The target was bacteriocin-protection protein, with the sequence MKANDDLPVVTFETREQLRAWLMENHATSAGIWLRIYKKASGVQSVAFEEVLDEGLCFGWSESMRRKGDEQSYLQKFTPRRTKGTTSKRNLEHAKRLIEEGKMMPAGLRALGMA

The starting antibody Fv, numbered sequentially along each chain, was VH: EVQLEQSGAELMKPGASVKISCKATGYDFTEGTIEWIKQRPGHSLEWIGEIILLILHAYYNEKVKGKVTFTADASSNTAYMQLSSLTSEDSAVYYCARNNLDDNYWGQGTTLTVSS VL: DIELTQSPATLSVTPGDSVSLSCRASQSVNNYLHWYQQKSHESPRLLIKYASERESGIPSRFSGSGSGTDFTLSINSVETEDFGVYFCQQTLPWPLTFGGGTKLDIK

Folding the sequences together gives this model.
């Protein structure tokens, strides 16, 4: 993890936009700060649960959270740095994502399943 | 050392079914996947699909939907590919492979000939 | 499905020549592009993974470059053992796909 968090701040309105970005960038990007809007704000953005799911699909993980503005927070979202063993929780989520047709080869590799 | 040993050549009639085996040695069979690849004479490699051995989940190329079934038996460290309703278009060499990109191993190939 | 187009289909060279083989993807595969060599009556052999990472045991005369849609396999000073067919493969999304191959022949 970088000591200086100069990663770009990015907002996605939909899960599909986040996924499209990951398709293009997941292998080359060092990470982003995802701006996630609170539900009460009325501003459309990806939900945190969708970020977690797409992270599993592409081998990315969430970590540090930072204040955004009054309506949002920033979620650090970066490539998973270690390959290999996965928790039972992540395995169960991976099975669900496979059944939903959302899993990617990169995600299976990051989980040590491929 | 990792080895993938495939079953021998098959001569089959149209309409029959065949099951090709791929026995793995030298690694934990449940780690990773087994892929299956078809190669007709003079043609490129065609990915048929793969099976995730930890959970026994198969991904198939849509082009082979209904033709192919993958199975595996962890007690014998063997993966299987069954082809049904054989036609002359199924005549090819079939490879199994372990391609987790840290380890890349291919079986020796199984020649399938379908003729009336 | 992501289509991989390899060119040229056949390349005839004399040992000692240097060559470049092209693989073009119908849409971005990022760096999930790999190169295989297949000799007559043999299984494919991985040469280059992730566009540019040489597999263990592969001679340094083989190198790969490119990202996104345009990829190149280079062989510096071809040796007689290098003749055969070369395939590219993408592994970004399912279905995994291969190119049509480039045959490297002796002139």
């Amino acid at each position: 993890m970088k000591a200086n968090d100069d990663l770009p701040v990015v907002t996605f309105e939909t899960r599909e936009q986040l996924r499209a970005w990951l398709m293009e960038n997941h292998a080359t990007s060092a990470g982003i700060w995802l701006r996630i809007y609170k539900k009460a704000s009325g501003v459309q953005s990806v939900a945190f649960e969708e970020v977690l799911d797409e992270g599993l699909c592409f081998g990315w993980s969430e970590s540090m959270r930072r204040k955004g503005d009054e309506q949002s927070y920033l979620q650090k979202f970066t490539p998973r740095r270690t390959k290999g063993t996965t928790s039972k929780r992540n395995l169960e989520h991976a099975k669900r994502l496979i059944e939903e047709g959302k899993m990617m080869p990169a995600g299976l590799r990051a989980l040590g399943m491929a | 050392e990792v080895q993938l040993e495939q079953s021998g050549a098959e001569l089959m009639k149209p309409g029959a079914s065949v099951k090709i085996s791929c026995k793995a040695t030298g690694y934990d069979f449940t780690e990773g996947t087994i892929e299956w690849i078809k190669q007709r004479p003079g043609h490129s490699l065609e990915w048929i699909g793969e099976i995730i051995l930890l959970i026994l989940h198969a991904y198939y190329n849509e082009k082979v939907k209904g033709k192919v079934t993958f199975t595996a038996d962890a007690s014998s460290n063997t993966a299987y590919m069954q082809l049904s309703s054989l036609t002359s278009e199924d005549s090819a060499v079939y490879y199994c492979a372990r391609n987790n990109l840290d380890d890349n191993y291919w079986g020796q190939g199984t020649t399938l000939t379908v003729s009336s | 499905d992501i289509e991989l187009t390899q060119s040229p289909a056949t390349l005839s060279v004399t040992p000692g020549d240097s060559v470049s083989l092209s693989c073009r993807a119908s849409q971005s595969v990022n760096n999930y592009l790999h190169w295989y060599q297949q000799k007559s009556h043999e299984s494919p052999r991985l040469l280059i993974k992730y566009a540019s990472e040489r597999e263990s045991g592969i001679p340094s005369r083989f190198s790969g470059s490119g990202s996104g849609t345009d990829f190149t396999l280079s062989i510096n000073s071809v040796e007689t053992e290098d003749f055969g067919v070369y395939f590219c493969q993408q592994t970004l999304p399912w279905p995994l796909t291969f190119g049509g191959g480039t045959k490297l022949d002796i002139k």

All structures and binding outcomes here were computed, and no measurement stands behind them.

## Candidate 1

In heavy H57Y + light Y32W, the original histidine lay against target Ile98, while the tyrosine hydrogen-bonded to target His26 and touched Ala27 and Ala106. The pair was likely detrimental to binding, relative to the parent sequence (the best design so far). Heavy Tyr57 still met Ile98, but light Trp32 bonded to the target Met23 backbone instead of His26. The pose shifted, perhaps to accommodate the larger ring.

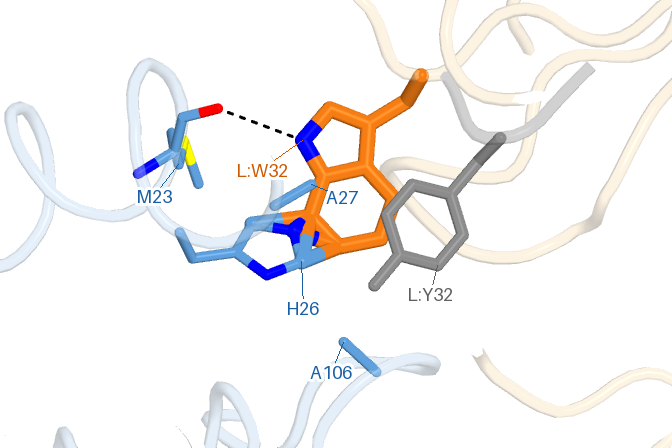
Light Y32W with target Met23, His26, Ala27 and Ala106; close-ups show the old side chain in gray, the new in orange and the target in blue. In every panel, a dashed line is a polar contact in that particular model; a bond that most other predictions lack is treated as absent in the text.

## Candidate 2

Heavy L101E replaced a leucine resting against target Arg109. Seemingly, affinity was about the same, and the parent sequence was kept. The glutamate formed a salt bridge with target Lys83, which may only have offset the lost packing.

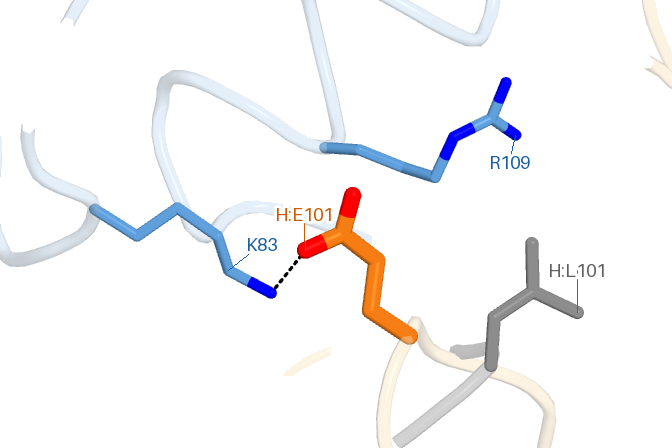
Heavy L101E with target Lys83 and Arg109.

## Candidate 3

Heavy T33M + L101P altered residues touching target Ala114 and Arg109, respectively. Predicted affinity fell steeply. No reliable complex emerged, so crowding by methionine and loop distortion by proline remained conjectures.

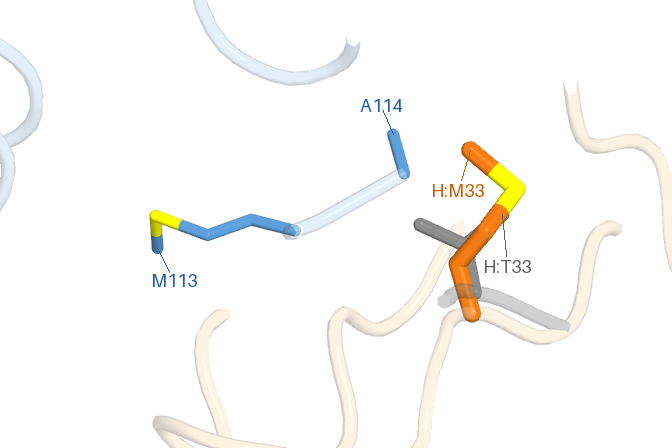
Heavy T33M, laid onto the parent pose, with target Met113 and Ala114.

## Candidate 4

The binder was changed by heavy L101F + light S28D, where leucine had met target Arg109 and serine had grazed target Glu24. What followed in the model was impaired binding. Phenylalanine scarcely reached Arg109, and aspartate found no stable partner. Light Asn30 and Tyr32 lost their hydrogen bonds to target Glu24 and His26, possibly because the new acid was repelled by Glu24.

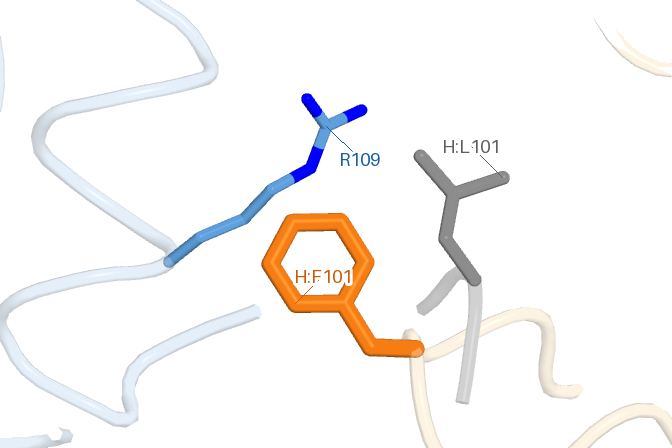
Heavy L101F with target Arg109.

## Candidate 5

Heavy N100Y replaced an asparagine in marginal contact with target Lys83 and Ala114. Its predicted effect on binding was favorable, and it was carried forward. Tyrosine only brushed target Gly112 and Ala114, but heavy Leu101 exchanged its Arg109 packing for a backbone-to-backbone hydrogen bond with Ala114. The benefit may therefore have come from repositioning the loop.

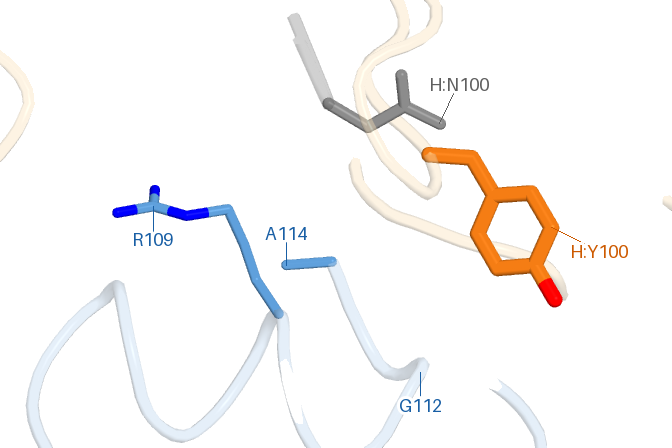
Heavy N100Y with target Arg109, Gly112 and Ala114.

## Candidate 6

Heavy G32F + light Y32L changed a glycine skirting target Met113 and Ala114, and the tyrosine that now touched target His26, Ala27 and Arg109. The variant was predicted to be a far worse binder than the parent sequence. Phenylalanine made no lasting contact, and leucine retained only Ala27. The pose moved, taking heavy Thr33 off Ala114 and heavy Ile52 and Ile55 off Met113, so both chains appeared to suffer.

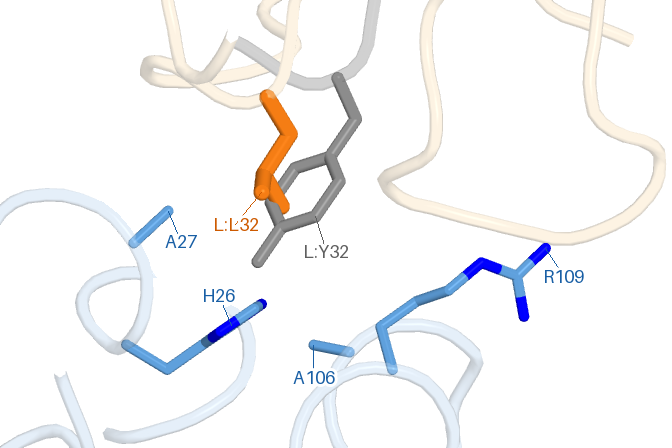
Light Y32L with target His26, Ala27, Ala106 and Arg109.

## Candidate 7

Heavy I55F + light Y32V combined another substitution of that tyrosine with one of an isoleucine lying against target Lys95 and Met113. This was likely detrimental to binding. Phenylalanine kept both contacts and added target Ile98, whereas valine merely grazed Arg109. Losing the ring and its His26 hydrogen bond probably outweighed any gain.

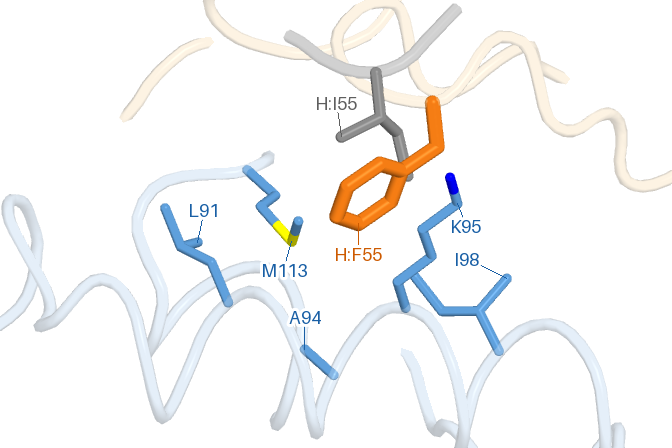
Heavy I55F with target Leu91, Ala94, Lys95, Ile98 and Met113.

## Candidate 8

In heavy G32V + light L92T, the glycine had bordered target Met113 and Ala114, and the leucine had lightly touched target His26, Met104 and Pro105. Seemingly, affinity was far lower than that of the parent sequence. The complex could not be modelled with confidence, leaving the cause unresolved.

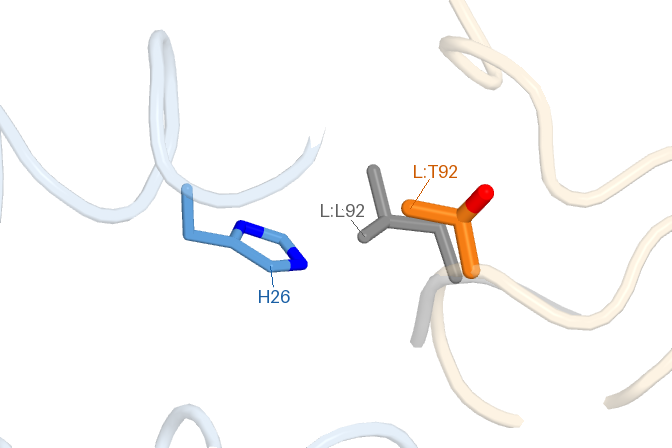
Light L92T with target His26.

## Candidate 9

Heavy Y59F removed the hydroxyl from a ring at the fringe of target Ile98, Met103 and Leu108. Predicted affinity went up, and the variant became the parent sequence. Phenylalanine settled against Ile98, and heavy Ile55 gained contact with target Leu91. This hydrophobic patch presumably accepted the ring more readily without a polar group to desolvate.

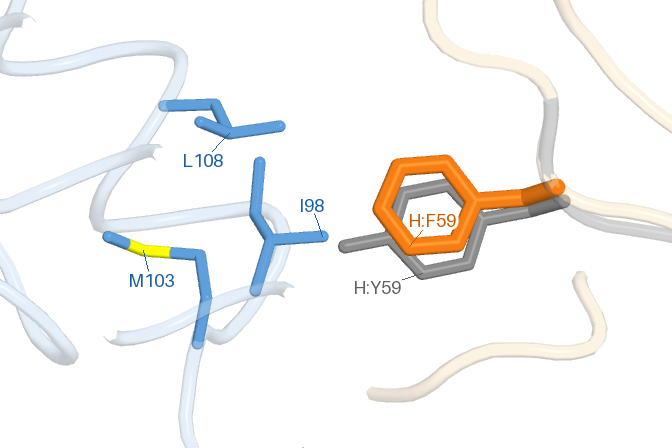
Heavy Y59F with target Ile98, Met103 and Leu108.

## Candidate 10

The binder was changed by light Y32E + L92N. The tyrosine had bonded to target His26 and covered Ala27, Ala106 and Arg109, while the leucine had skimmed target Met23, His26, Met104 and Pro105. A large predicted impairment followed. Glutamate formed a salt bridge with Arg109, asparagine hydrogen-bonded to His26, and light Tyr50 bonded to Arg109. These polar links apparently could not replace the aromatic packing.

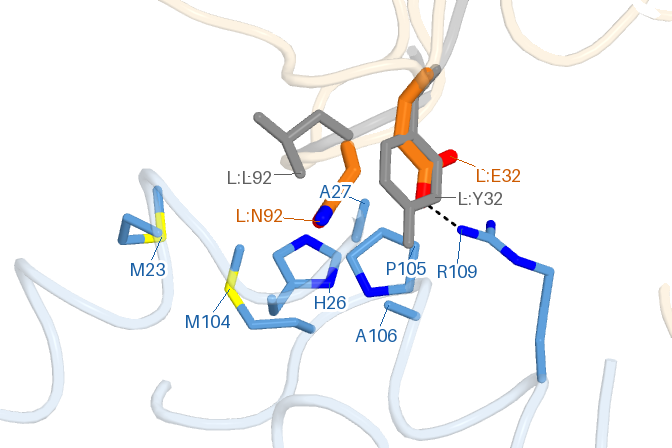
Light Y32E + L92N with target Met23, His26, Ala27, Met104, Pro105, Ala106 and Arg109.

## Candidate 11

Heavy N99R + light Y32D replaced an asparagine just reaching target Ala114 and, again, the tyrosine bonded to target His26. The computed effect on binding was detrimental. Aspartate paired with target Arg109 but gave up the ring's other contacts. The new arginine also lay close to Arg109, plausibly adding repulsion.

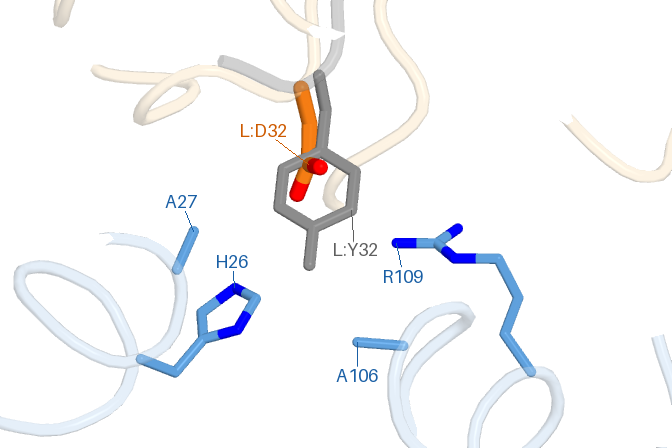
Light Y32D with target His26, Ala27, Ala106 and Arg109.

## Candidate 12

Light Y50R + L96D altered residues in slight contact with target Arg109 and Pro105, respectively. The variant was modelled as a much worse binder than the parent sequence. No dependable pose was obtained, although a positive charge near arginine and an acid near a nonpolar surface could each have been costly.

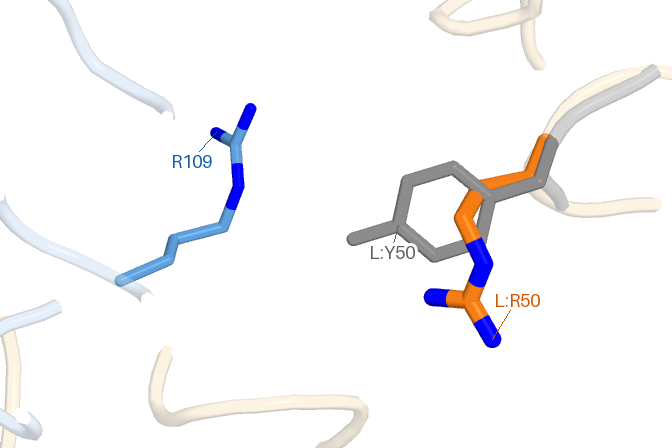
Light Y50R, laid onto the parent pose, with target Arg109.

## Candidate 13

Heavy G32S added a small side chain at the glycine beside target Met113 and Ala114. It was likely detrimental to binding. Serine grazed only Met113, and although heavy Tyr100 moved against Ala114, heavy Leu101 lost its backbone bond there. Together with the phenylalanine and valine variants, this suggested that the site needed glycine's small size or backbone freedom.

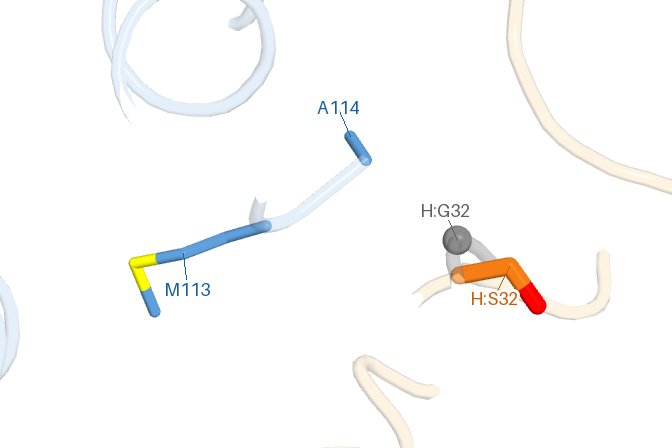
Heavy G32S with target Met113 and Ala114.

## Candidate 14

In light L92F + P93Q, both original residues had loosely touched target Met104 and Pro105, with leucine also reaching Met23 and His26. Seemingly, affinity was higher, and both substitutions were carried forward. Phenylalanine packed against Met23, His26 and Met104, while glutamine remained peripheral. The ring may have filled this surface better, though neither substitution was tested alone.

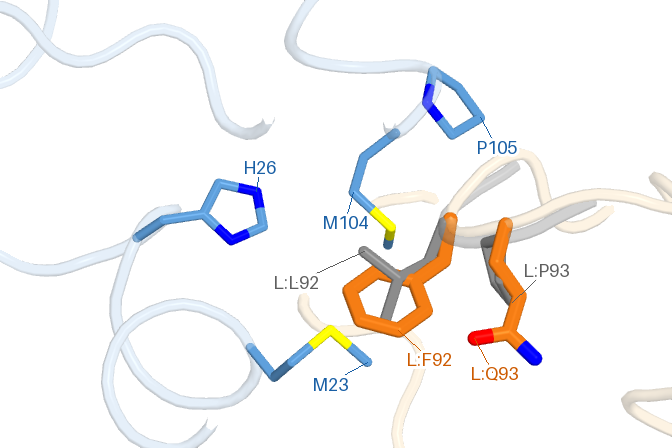
Light L92F + P93Q with target Met23, His26, Met104 and Pro105.

## Candidate 15

Heavy Y100Q + light F92W replaced the tyrosine bordering target Gly112 and Ala114 and the phenylalanine lying on target Met23, His26 and Met104. Predicted affinity went down. Tryptophan kept all three contacts, but glutamine only brushed Ala114. Heavy Leu101 lost its backbone bond, consistent with tyrosine having positioned the loop, and light Tyr32 left target Ala27.

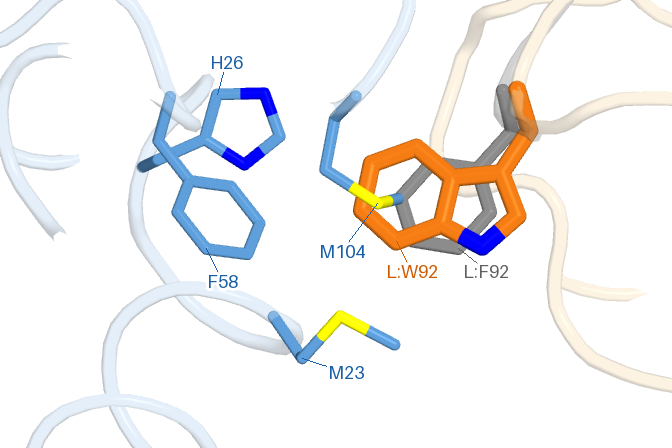
Light F92W with target Met23, His26, Phe58 and Met104.

## The final design and the target's preferences

The best design was candidate 14, carrying heavy Y59F + N100Y and light L92F + P93Q. It was predicted to bind far better than the starting antibody, with a confidently modelled interface. Its sequence was VH: EVQLEQSGAELMKPGASVKISCKATGYDFTEGTIEWIKQRPGHSLEWIGEIILLILHAFYNEKVKGKVTFTADASSNTAYMQLSSLTSEDSAVYYCARNYLDDNYWGQGTTLTVSS VL: DIELTQSPATLSVTPGDSVSLSCRASQSVNNYLHWYQQKSHESPRLLIKYASERESGIPSRFSGSGSGTDFTLSINSVETEDFGVYFCQQTFQWPLTFGGGTKLDIK

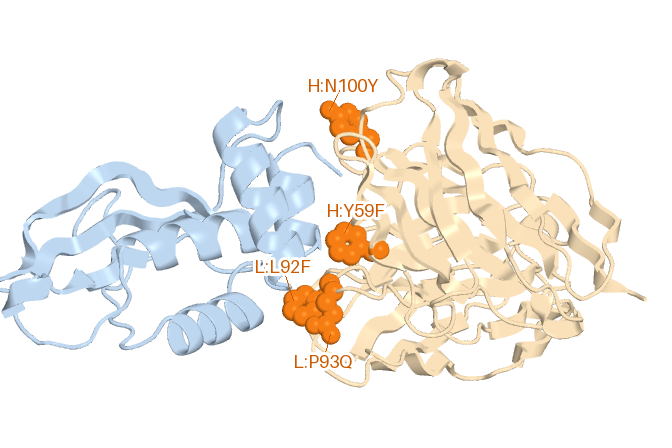
The final complex, with the target in pale blue, the binder in pale orange and side chains differing from the start as orange spheres.

The predictions favored nonpolar and aromatic packing, supported by a few hydrogen bonds. On the heavy chain, Ile52, Ile55, His57 and Phe59 covered target Leu91, Lys95, Ile98, Leu108 and Met113, with position 59 preferring a ring without a hydroxyl. Heavy Thr33 and the Leu101 backbone held target Ala114, apparently aided by glycine at heavy 32 and tyrosine at heavy 100.

On the light chain, Phe92 and Trp94 supplied rings for target Met23, His26, Met103, Met104, Pro105 and Leu108. Light Asn30 bonded to the target Glu24 backbone, and light Tyr32 combined packing with a hydrogen bond to His26. Every candidate replacing that tyrosine fared worse, although each carried a second substitution.

The predictions argued against adding a side chain at heavy 32, disturbing the Ala114 backbone bond, or placing positive charge near target Arg109. Trading packing for salt bridges to target Lys83 or Arg109 brought no predicted gain.